Variants of a minibinder against a phage tail assembly protein

The target is a phage tail assembly protein from Morganellaceae.

Target sequence: MAEQKPLMLVDGIDHGGKRHLEFSVKIPVMRDVYDALDETEEVCGSADSKGADLYYRMALTKRALTQLGDIPQDDITTDFLLDNLTSLDYDVIDEAIKHAKKKRRDANKDVTASAPSS

Starting binder sequence: SNADEAAEALLDPEERRQYRYLRSRLEGYLRKYERMLARDAAAGDGPGALSPAERKDARRKVAMVKYVRKDMQEDGADALDEAEALVDFLEQ

All structures and binding effects described here are predicted by computation, and none has been measured in the laboratory.

Trial 1. Changing the binder's A to I at position 63, in helix 3, leaves predicted binding essentially unchanged. Alanine already rests against target L37, and isoleucine keeps that contact while reaching the target's loop residues A47 and D48. The extra reach brings no clear benefit, so the starting design remains the baseline, the best design so far, on which the next edit is made.

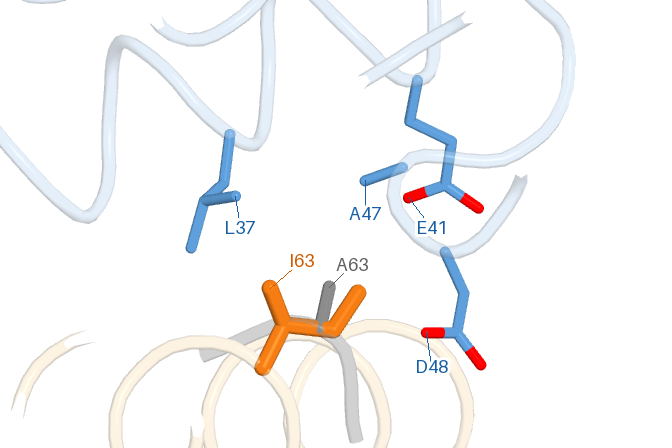
A to I at binder position 63, with the old side chain in gray, the new one in orange, and target L37, E41, A47 and D48 in blue. In every panel, a dashed line is a polar contact in that particular model; the text counts only contacts that most of the models share.

Trial 2. With E to D at position 15, in helix 2, predicted binding is greatly improved. Glutamate has no lasting partner on the target, whereas aspartate forms salt bridges with target R105 and K109. The charge is the same, so the shorter side chain probably holds it in a better place. Elsewhere, binder R60, M64 and D81 gain packing against target E41, M30 and R105, respectively. This variant becomes the baseline.

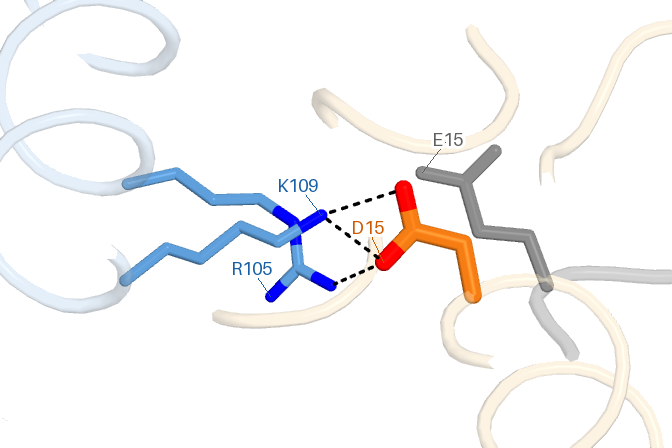
E to D at binder position 15, with target R105 and K109.

Trial 3. The edit D to T at position 71, in helix 3, scores far below the baseline. Aspartate pairs with target R57, while the neutral threonine finds no steady contact. Binder K70 also loses its salt bridge to target D53, and binder Y67 comes off target L37, suggesting that the charge pair helps seat this stretch of helix. D71 stays.

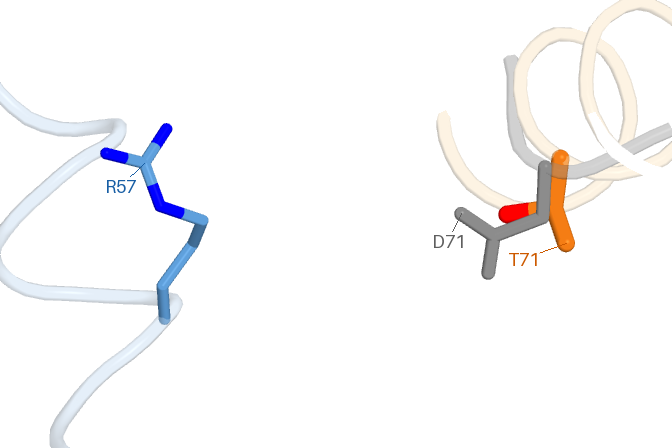
D to T at binder position 71, beside target R57.

Trial 4. Predicted binding is much weaker after A to I at position 85, in helix 4. Alanine lies against target M30, but with isoleucine the binder cannot be placed reliably on the target. There may be too little room for a branched side chain, though there is no dependable structure to show it. The edit is dropped.

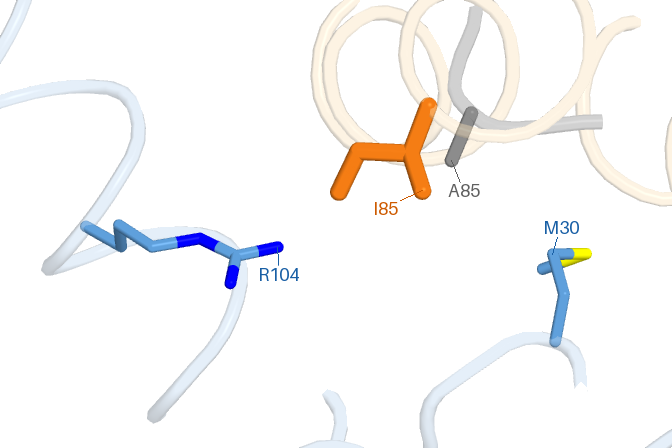
A to I at binder position 85, with target M30 and R104.

Trial 5. Changing E to K at position 82, also in helix 4, sharply reduces predicted binding. Glutamate makes a salt bridge with target K101, and reversing the charge would plausibly turn that attraction into repulsion. The modelled complex is too uncertain to say where the lysine sits. The baseline keeps E82.

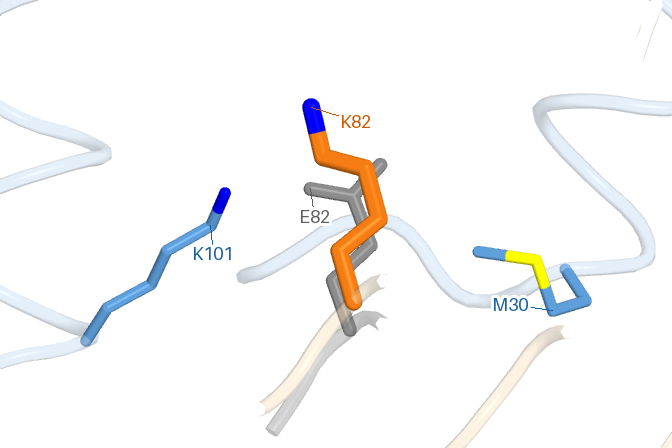
E to K at binder position 82, shown with target M30 and K101.

Trial 6. Y to V at position 67, in helix 3, improves predicted binding. Tyrosine contacts target L37 and Y56 and donates a hydrogen bond to the backbone of target A47. Valine gives up that bond but keeps both packing partners, so a compact nonpolar group seems to suit this patch better than the large ring. V67 is carried forward.

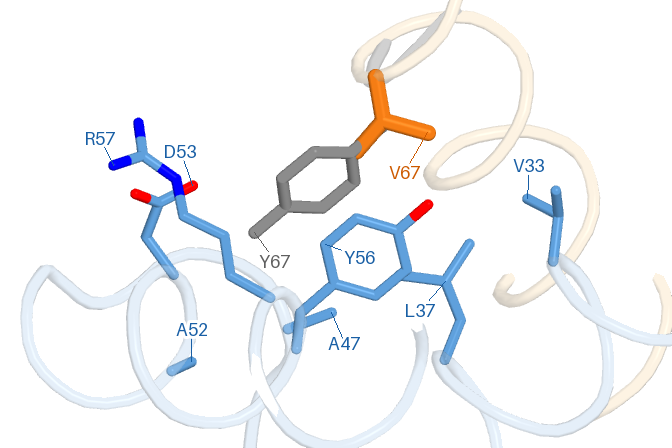
Y to V at binder position 67, among target residues including L37, A47 and Y56.

Trial 7. With L to E at position 80, in helix 4, the design scores far below the baseline. Leucine lies against target R105, which glutamate only grazes despite its complementary charge. Binder A77 and D78 pick up contacts with that arginine, but the hydrogen bonds from binder Q18 to target R105 and binder D57 to target Y34 disappear, and binder M64 leaves target M30. Packing appears to matter more here than charge, and L80 is retained.

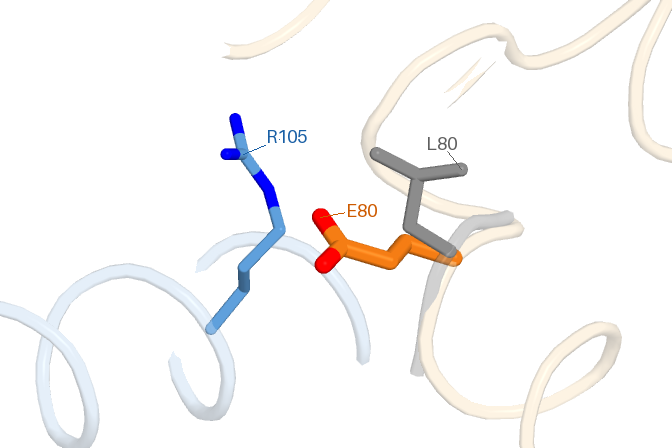
L to E at binder position 80, with target R105.

Trial 8. L to W at position 80 greatly reduces predicted binding. Tryptophan still packs against target R105, yet binder Q18 loses its hydrogen bond to that residue and binder D78 loses contact with target K102. Taken with the glutamate result, this suggests that leucine's size and shape let the surrounding contacts form. The baseline stands.

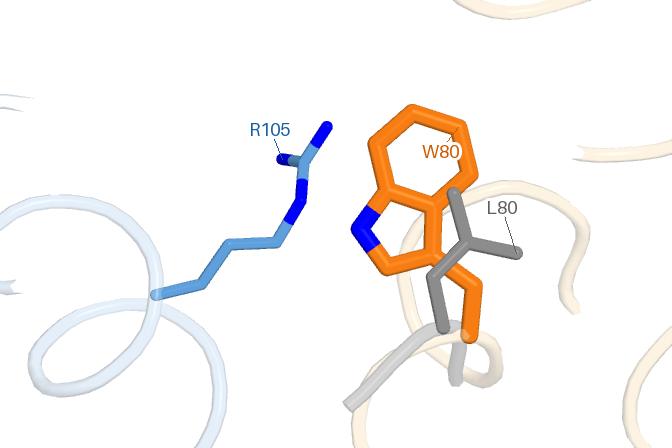
L to W at binder position 80, with target R105.

Trial 9. For F to Y at position 89, in helix 4, predicted binding is about the same. Phenylalanine sits against target M30 and Y34, while the more polar tyrosine only brushes them, and binder D78 comes away from target K102. These thinner contacts do not explain the level result. The edit is not kept.

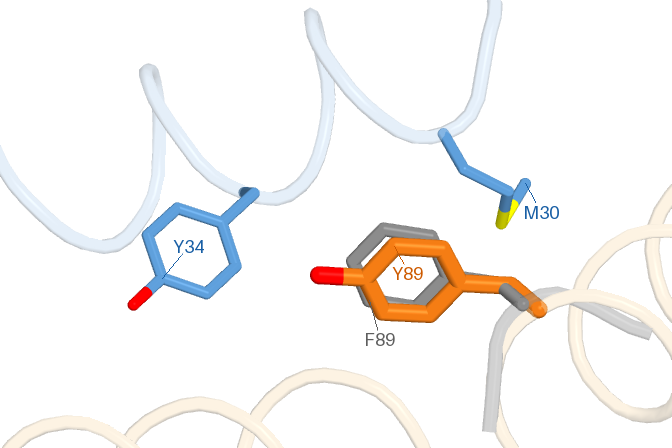
F to Y at binder position 89, near target M30 and Y34.

Trial 10. Changing L to I at position 86, in helix 4, makes predicted binding much weaker. Both isomers touch target M30, but with isoleucine, binder M64 and F89 no longer do. Moving the branch closer to the backbone probably disturbs the way these side chains fit together around the methionine. Leucine stays.

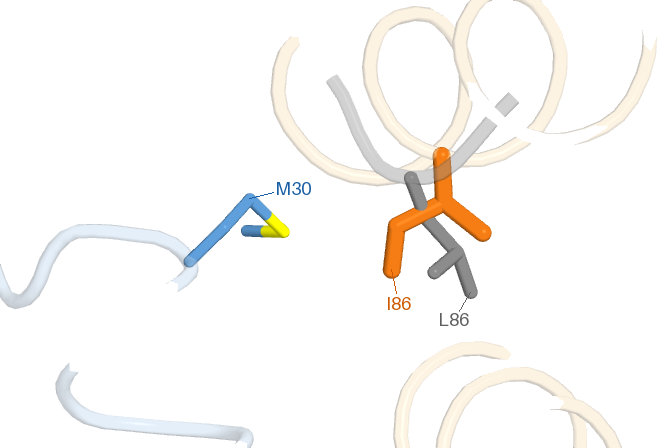
L to I at binder position 86, beside target M30.

Trial 11. D to M at position 15 scores below the baseline. The salt bridges to target R105 and K109 give way to glancing contacts. Binder Q18 and L80 also lose their hold on R105, while binder D78 trades packing against target K102 for a salt bridge to R105. Across the three residues tried, the site seems to favor a negative charge on a short side chain, and D15 remains.

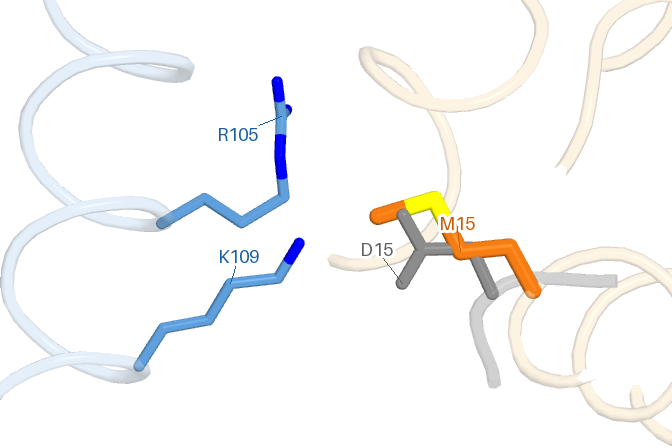
D to M at binder position 15, with target R105 and K109.

Trial 12. Predicted binding is greatly reduced by M to V at position 64, in helix 3. Methionine spans target M30, V33, Y34 and L37, whereas valine reaches only the last two and is probably too short to fill this hydrophobic surface. Binder D57, D81 and A85 also lose contacts with target Y34, R105 and M30, respectively, although binder D75 gains packing against target K98. The edit is discarded.

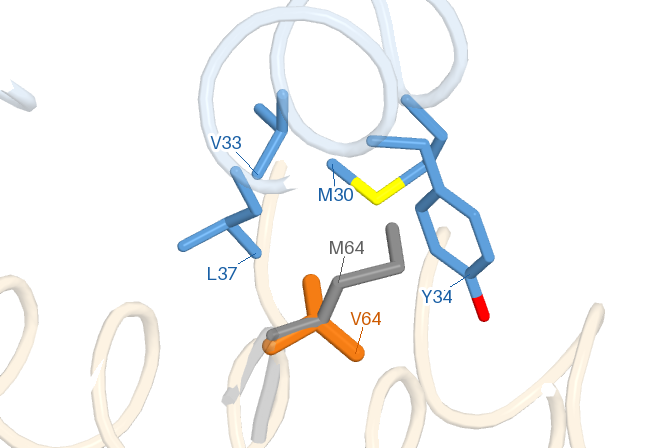
M to V at binder position 64, with target M30, V33, Y34 and L37.

Trial 13. After K to L at position 66, in helix 3, predicted binding is weaker. Lysine makes only marginal contact with target D48, and leucine has no consistent partner. Opposite charges attract even without close contact, which may account for the loss. The baseline keeps K66.

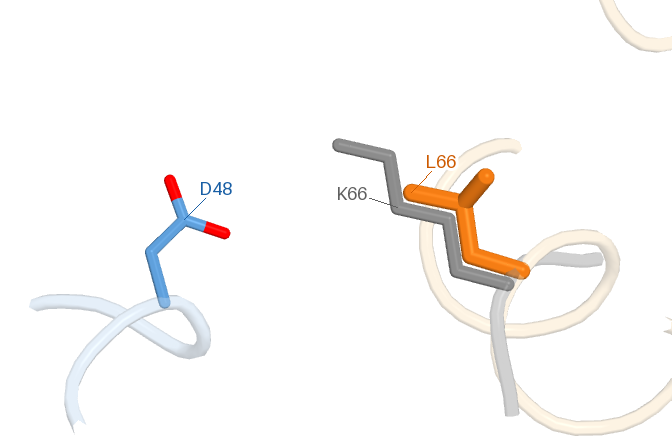
K to L at binder position 66, shown with target D48.

Trial 14. D to L at position 78, in helix 4, scores above the baseline. Both residues pack against target K102, so the contacts alone do not explain the gain. One possibility is that leucine is a better match for the hydrocarbon stem of that lysine. L78 joins the baseline.

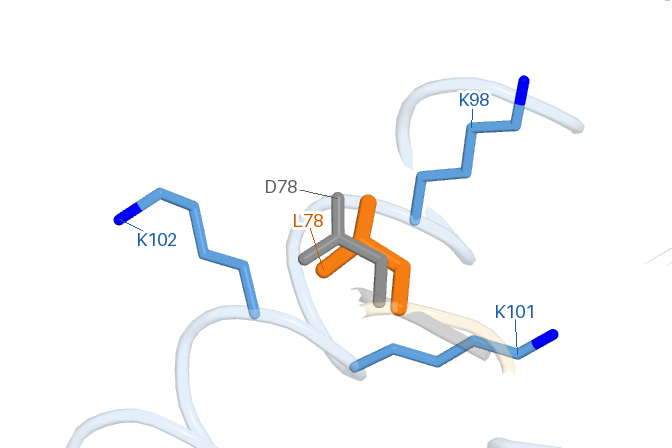
D to L at binder position 78, with target K98, K101 and K102.

Trial 15. Predicted binding is stronger with R to I at position 60, in helix 3. Arginine lies across target Y34, L37, D38 and E41 and forms salt bridges with both acids. Isoleucine keeps only the packing against Y34 and D38. Exposed salt bridges can be worth little once the cost of shedding water and ordering a long side chain is paid, which may be why a compact hydrophobic residue does better. I60 is carried forward.

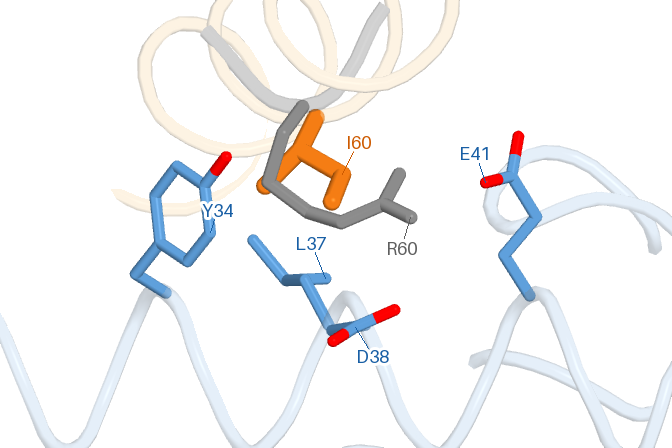
R to I at binder position 60, with target Y34, L37, D38 and E41.

Trial 16. I to V at position 60 scores about level with the baseline. Valine touches the same target residues, Y34 and D38, so isoleucine's extra carbon appears dispensable. The salt bridge from binder D71 to target R57 is lost without evident cost, a hint that the drop in trial 3 involves more than that one pair. Isoleucine stays.

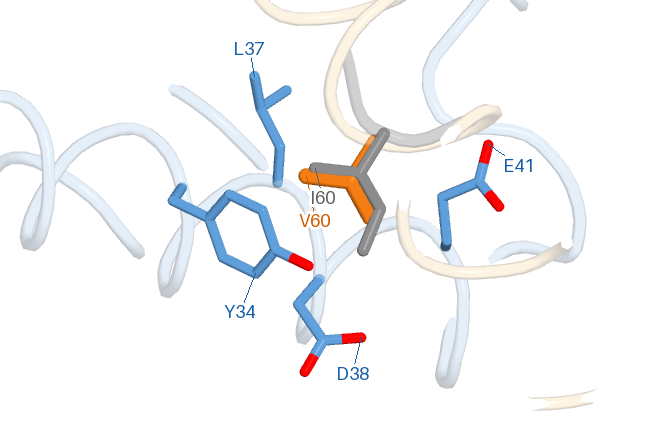
I to V at binder position 60, with target Y34, L37, D38 and E41.

Trial 17. Changing K to V at position 61, in helix 3, makes little difference to predicted binding. Lysine leans on target Y34, while valine makes no persistent contact. Several other binder residues engage that ring, which may make this contact redundant. The edit is not adopted.

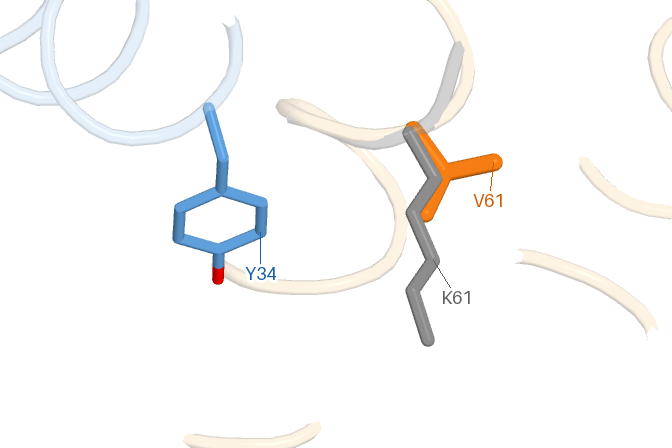
K to V at binder position 61, shown with target Y34.

Trial 18. With R to I at position 59, in helix 3, predicted binding is effectively unchanged. Arginine's salt bridge to target E41 is replaced by packing against the same residue. Either the charge pair contributes little or the packing makes up for it. The baseline retains R59.

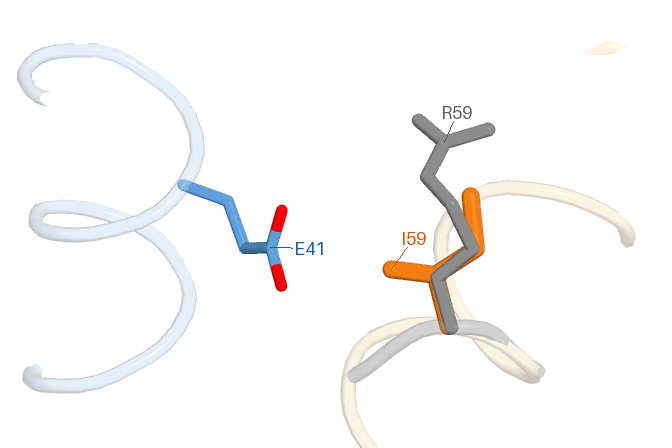
R to I at binder position 59, beside target E41.

The best design overall is the one from trial 15, which scores far above the start. It carries E to D at position 15, R to I at position 60, Y to V at position 67 and D to L at position 78, and its interface is predicted with confidence.

Final binder sequence: SNADEAAEALLDPEDRRQYRYLRSRLEGYLRKYERMLARDAAAGDGPGALSPAERKDARIKVAMVKVVRKDMQEDGALALDEAEALVDFLEQ

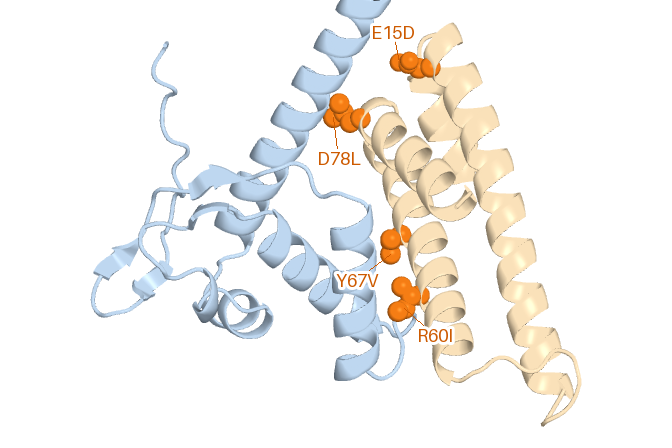
The whole final complex, with the target in pale blue, the binder in pale orange and the side chains that differ from the start as orange spheres.

The predictions favor a binder whose helices 3 and 4 fit closely over the target's hydrophobic M30, V33, Y34, L37 and Y56. On the binder, that means a long, flexible methionine at 64, a small alanine at 85, leucine at 86, and compact nonpolar residues at 67 (valine) and 60 (isoleucine or valine). Branching next to the backbone suits 60 and 67 but is best avoided at 64, 85 and 86.

Against the target's basic residues, the predictions favor a mix of charge and packing. The binder does best with aspartate at 15 facing target R105 and K109, aspartate at 71 facing target R57, and glutamate at 82 facing target K101. Yet leucine is preferred to the acid tried at both 78 and 80, where it lies against target K102 and R105, respectively, so a nearby positive charge does not always call for a negative one. Binder K66, which pairs with target D48 in the final model, is also worth keeping, while binder positions 59, 61, 63 and 89 each tolerate the one substitution tried. The predictions argue against removing or reversing the favored charges, putting a bulky ring at 80, or disturbing the packing around target M30.